Q: The target is holo-[acyl-carrier-protein] synthase from Heliobacteriaceae: MDSMAVGCDIVEISRIREAAQRHPRFLRRVFSPAEIAECESRPNPWQSFAARFAAKEAVIKALPAGCSPALTEMEVLRDPAGKPQLFFTGAAAGLVEKSGWNGWSVSLSHDRDHAIATVIAWRTKREEAMRCDL

The starting nanobody, numbered sequentially, is: QVQLQESGGGLVQAGGSLRLSCAASGSTSSIRSMGWYRQAPGKQRELVAHSYGEDYTSYADSVKGRFTISRDNAKNTVYLQMNSLKPEDTAVYYCNARALISGPLLKDYWGQGTQVTVSS

Computed backbone of the complex, before any changes:
Amino acid sequence: MDSMAVGCDIVEISRIREAAQRHPRFLRRVFSPAEIAECESRPNPWQSFAARFAAKEAVIKALPAGCSPALTEMEVLRDPAGKPQLFFTGAAAGLVEKSGWNGWSVSLSHDRDHAIATVIAWRTKREEAMRCDL
Amino acid sequence: QVQLQESGGGLVQAGGSLRLSCAASGSTSSIRSMGWYRQAPGKQRELVAHSYGEDYTSYADSVKGRFTISRDNAKNTVYLQMNSLKPEDTAVYYCNARALISGPLLKDYWGQGTQVTVSS
């Protein structure tokens, strides 16, 4: 059994901007209120939105097949040092907990036209047990 | 476990002001953000204001410029200063805290709510 998983995704920044312009509910269907507040605080929010979209796709790729958490329940937010962190809420938190993938790390990058995200997930051998023996 | 207790609700005339407070107790070191939601009769609960740590806040469009959220992290308390109140602000106001429970997992905690009634 593999104890680590990886996901990666690349997104055209203009694709995210155009989807949001074409579809009034796009941002609220994809991003949590916390993510929208953070991204809109930046001078070029579309780079930030695109990177977070790529991160959510990367999470889905790292999870087992058929496991697709709601996009708004996978949150990518910066810590006080400015480093992106990945959080799970709602039903996605339950799904991730049951999967045993308890550790997550994310890295984001972009250039003029694209945003990329990479996620790494790991599990402990004891998370598969239905006992309190950590 | 996080417990939240709201205070400061009541009856006020339109144009008046109220200040809501919410104190957190229990596992407060795990709290990542705190905020306020409201629910009017027959309507769904909606965001009013939320403070996401030190870096950013979110306000509903209907309250921007009138309401201000603030936090006292030493007291684990969040405040909502509500000015220029309107009858449509009448609702039960709920305190919310988002806390880490394990690894990257966030859970919402809710207070019991406090009634705010704005008379015309």

All structures and binding changes here are computed predictions, not laboratory measurements.

What does the first trial, R32->F in the binder's CDR1, do?

A: R32 rests against target F87, and the replacement is predicted to impair binding. Phenylalanine keeps that contact, while binder L47 takes over from Y52 at target P33 and binder P104 reaches target W104. These shifts do not clearly explain the loss.

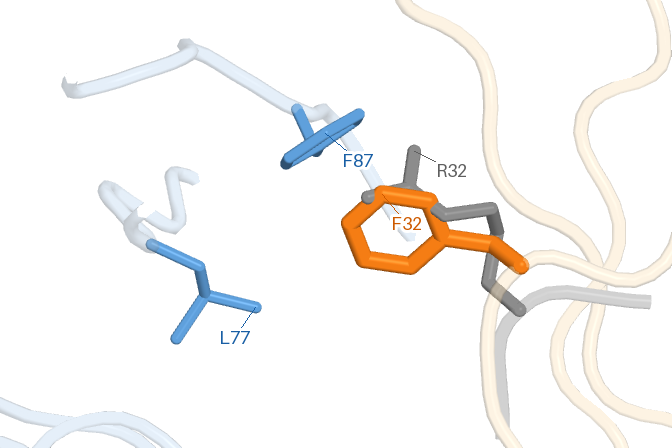
R32->F near target L77 and F87, with the old side chain gray, the new one orange and target residues blue. These views use one predicted model apiece and draw its polar contacts as dashes; the text follows the consensus of the predictions, so the two can differ.

Q: What about G103->E with L105->D, in CDR3?

A: G103 grazes target N102, and L105 lies against target F88, A93, V96 and E97. The pair is predicted to be strongly deleterious, and no reliable pose emerges. Two acids near a largely hydrophobic patch and target E97 are probably unfavorable, though their effects cannot be separated.

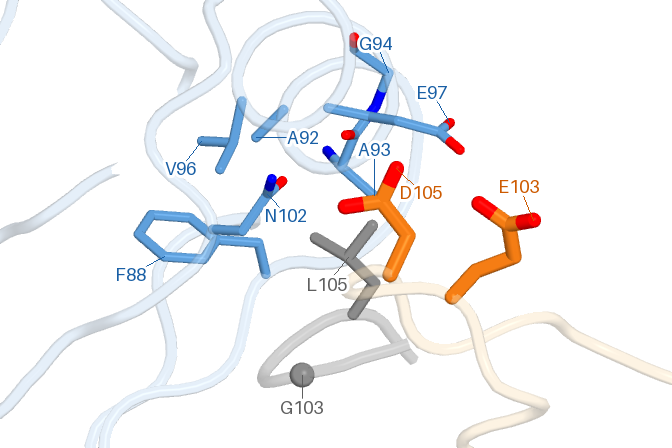
G103->E and L105->D, with target F88, A93, V96, E97 and N102.

Q: And L100->F with L106->V, in the same loop?

A: Both leucines touch target F87, and L106 also meets target T89 and forms a backbone hydrogen bond with F88. This variant is predicted to bind much more weakly. It cannot be placed with confidence, so leucine's shape may matter at one or both positions.

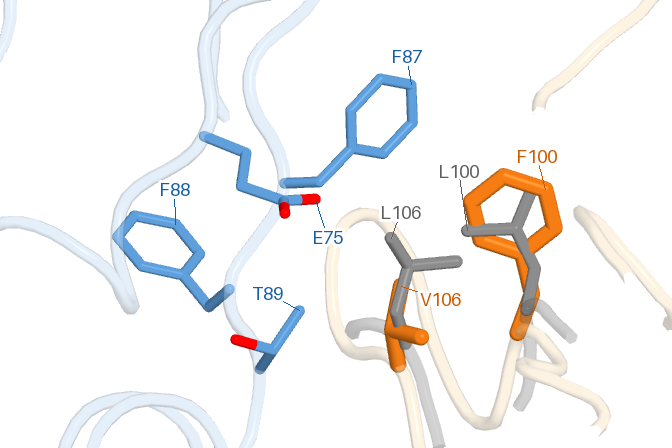
L100->F and L106->V, with target E75, F87, F88 and T89.

Q: How does D55->I in CDR2 fare alongside R98->V in CDR3?

A: D55 has no lasting target contact, whereas R98 forms a salt bridge with target E75. Together the replacements are predicted to be damaging. Neither new residue engages the target, although binder L47 gains target P33. The lost salt bridge is the likeliest cause, but it is not tested alone.

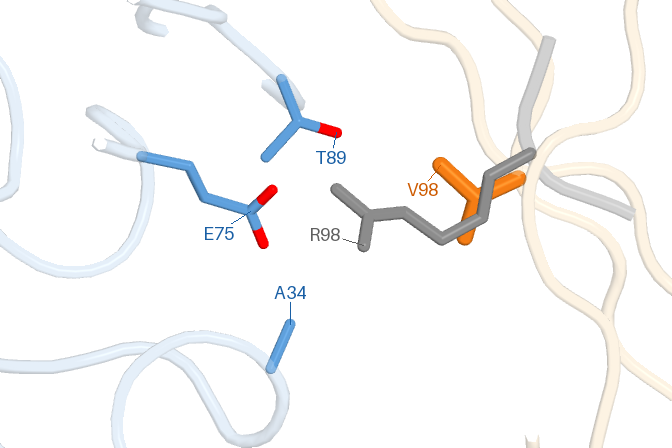
R98->V, with target A34, E75 and T89.

Q: What happens with R32->K?

A: Exchanging the arginine on target F87 for lysine is predicted to be neutral, so the baseline stays. Lysine makes no consistent contact, which suggests that R32's contact contributes little.

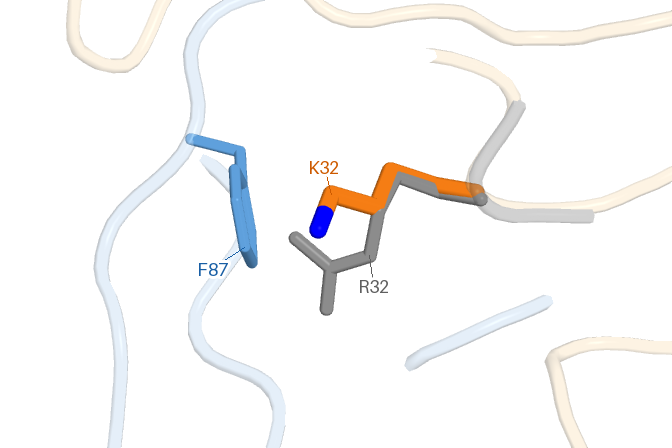
R32->K, with target F87.

Q: What does G103->Y do?

A: The glycine only brushes target N102. The replacement is predicted to improve binding and enters the baseline. Tyrosine lies against Q85 and F87 on a target strand and hydrogen-bonds to the backbone of L86. Binder Y56 gains target S41, while binder L105 loses target F88. A ring that covers the strand while offering a polar tip probably explains the gain.

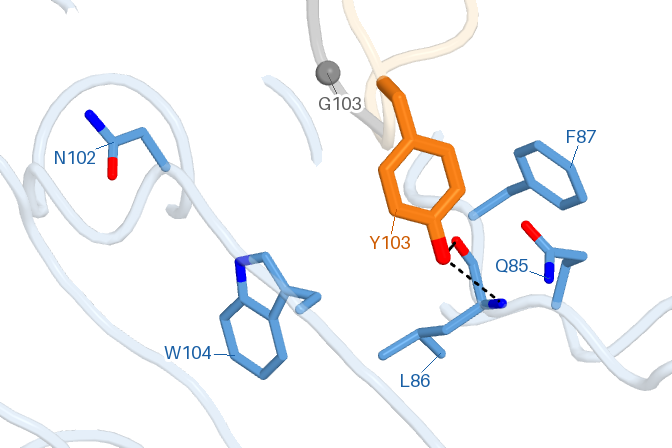
G103->Y, with target Q85, L86, F87, N102 and W104.

Q: And Y103->H at that position?

A: Y103 engages target Q85, L86 and F87, and histidine there is predicted to be highly damaging. It keeps the L86 bond and the F87 contact but loses Q85, and binder L105 leaves target V96. The smaller, more polar ring may fill the site less well, though these modest changes hardly account for so large a drop.

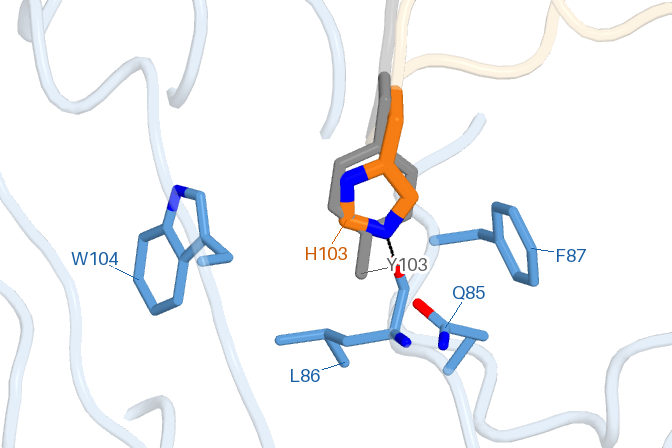
Y103->H, with target Q85, L86, F87 and W104.

Q: What about its neighbor, with P104->V?

A: Binder P104 touches target F88 and W104 and shares a backbone hydrogen bond with F88. Valine is predicted to impair binding. It preserves those contacts, but binder Y103 loses target L86 and F87, and binder Y56 loses target S41. Proline's rigid ring probably shapes the loop so that Y103 sits properly.

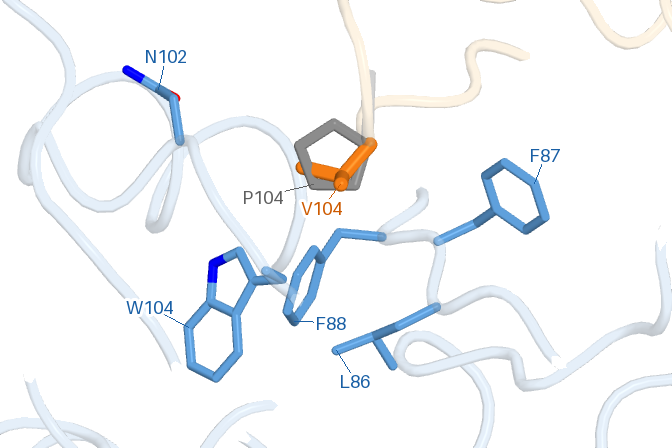
P104->V, with target L86, F87, F88, N102 and W104.

Q: How does Y52->W in CDR2 turn out?

A: Y52 sits on P33, A34 and A37 of a target helix. The variant is predicted to bind more weakly. Tryptophan lies instead against target L77, R78 and F87, hydrogen-bonding to the R78 backbone, while binder R32 loses target F87 and binder Y56 loses target S41. The new contacts apparently do not repay leaving the helix.

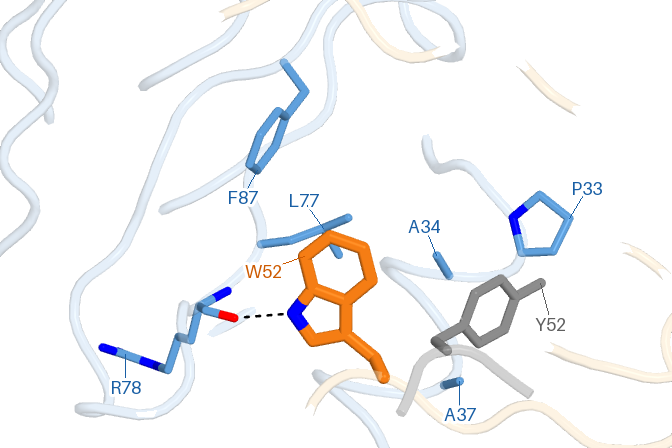
Y52->W, with target P33, A34, A37, L77, R78 and F87.

Q: And Y56->V, also in CDR2?

A: Y56 touches E38 and S41 on that target helix. The replacement is predicted to be beneficial and is carried forward. Valine settles against target A37 and E38, where a compact side chain may fit the helix surface more easily than a ring.

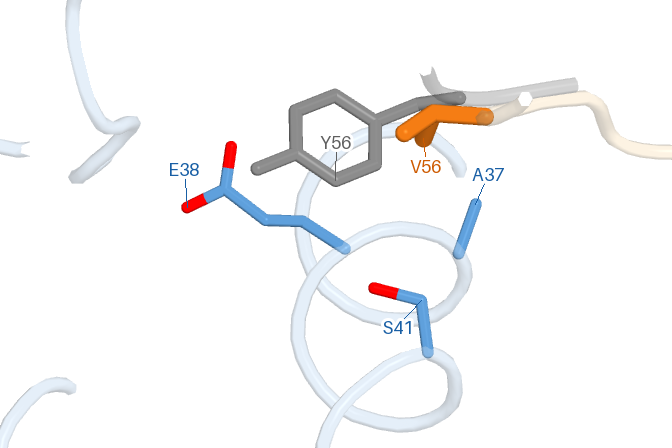
Y56->V, with target A37, E38 and S41.

Q: What comes of S102->R with L105->A in CDR3?

A: S102 has no stable target partner, and L105 touches target A93, V96 and E97. The pair is predicted to be advantageous, and both join the baseline. R102 lies against target R126 despite their like charges, and A105 only skims target F88 and A93. Binder Y103 loses target Q85 but gains a hydrogen bond to the backbone of target W104, and binder P104 gains target N102. The loop may be seating better, though neither replacement can be credited alone.

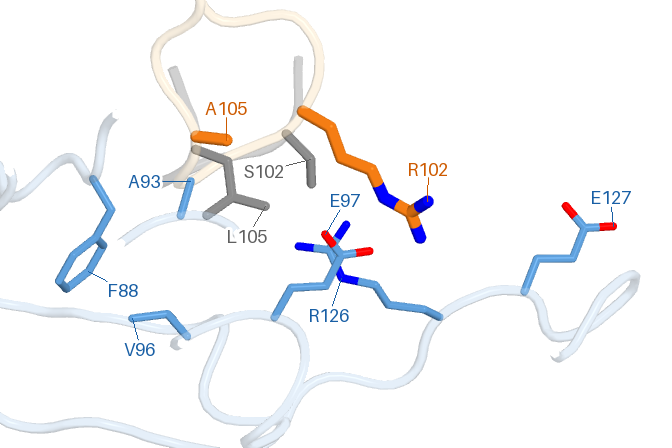
S102->R and L105->A, with target F88, A93, V96, E97 and R126.

Q: What about V56->Y together with Y103->N?

A: V56 touches target A37 and E38. Y103 hydrogen-bonds to target L86, W104 and R126 and rests on F87 and W104. The combination is predicted to impair binding severely. Y56 keeps valine's partners, but N103 merely grazes target N102. Binder R102 shifts to a salt bridge with target E97, and binder P104 loses target N102. Losing the Y103 network probably dominates, although tyrosine at 56 is also the poorer option in the earlier comparison.

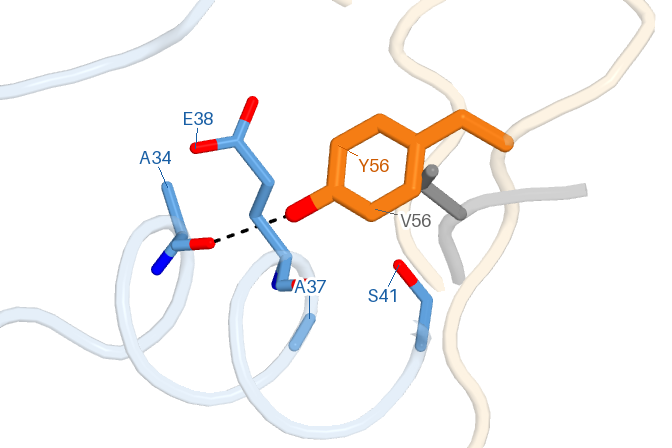
V56->Y, with target A34, A37, E38 and S41.

Q: And R98->Y with P104->I?

A: R98 pairs with target E75, while P104 contacts target F88, N102 and W104. This variant is predicted to bind far more weakly, with no dependable pose. Removing both the charge pair and the loop's proline is a plausible cause, with the share of each unknown.

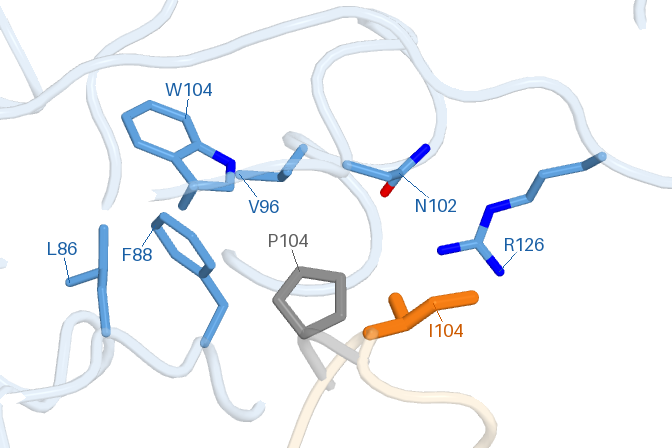
P104->I, with target L86, F88, V96, N102, W104 and R126.

Q: What does P104->M do by itself?

A: Replacing the proline that meets target F88, N102 and W104 is predicted to be strongly deleterious. Methionine retains F88, including the backbone bond, and W104, but the pose shifts. Binder Y103 trades target L86 and F87 for N102, and binder R102 pairs with target E97. As with valine, losing proline seems to unseat the neighboring tyrosine.

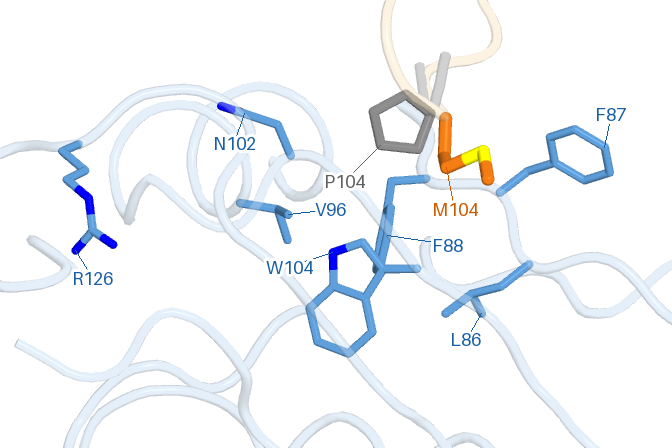
P104->M, with target L86, F87, F88, N102 and W104.

Q: How about R32->Y with R102->S?

A: R32 touches target F87, and R102 touches target R126. The pair is predicted to be damaging. Y32 moves to target L77, and S102 has no regular partner. Either lost contact could matter, and relieving the like-charge pairing evidently does not compensate.

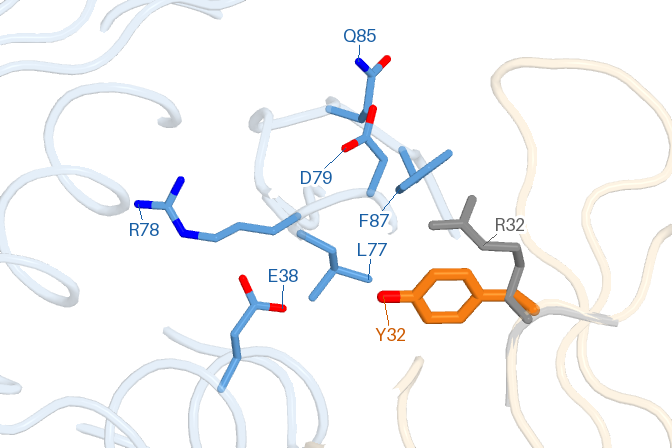
R32->Y, with target E38, L77, R78, D79, Q85 and F87.

Q: Which design comes out best overall?

A: The one carrying Y56->V, S102->R, G103->Y and L105->A is predicted to bind much more tightly than the start, with a confidently modelled interface: QVQLQESGGGLVQAGGSLRLSCAASGSTSSIRSMGWYRQAPGKQRELVAHSYGEDVTSYADSVKGRFTISRDNAKNTVYLQMNSLKPEDTAVYYCNARALIRYPALKDYWGQGTQVTVSS

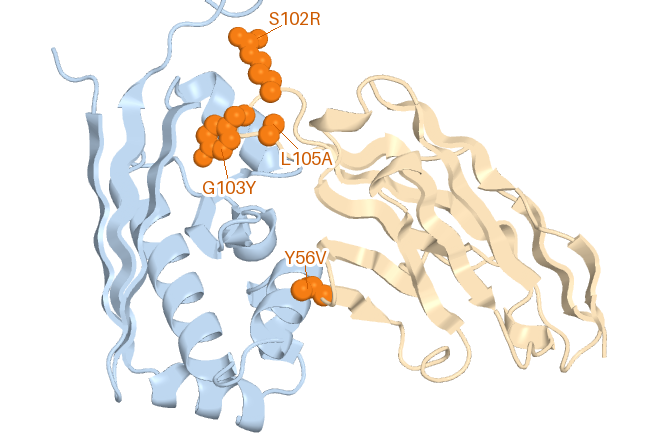
The whole final complex, with the target pale blue, the binder pale orange and side chains that differ from the start as orange spheres.

Q: What does this target want from a binder?

A: The predictions favor a CDR3 lying along the target strand at L86 to F88, with binder P104 and L106 making backbone hydrogen bonds to F88. They prefer tyrosine at binder position 103, for both ring packing and hydrogen bonding, and proline at 104, apparently to hold it there. On the evidence of paired replacements only, they also favor binder L100 and L106 on target F87, binder R98 facing target E75, and binder R102 combined with A105. In CDR2, tyrosine at 52 and a compact valine at 56 suit the target helix.

They disfavor histidine at binder position 103, acids together at 103 and 105, any tested substitute for P104, tryptophan at 52 and phenylalanine at 32, where lysine is tolerated. A replacement can keep its own contacts yet disturb a neighbor's, so the whole loop deserves attention.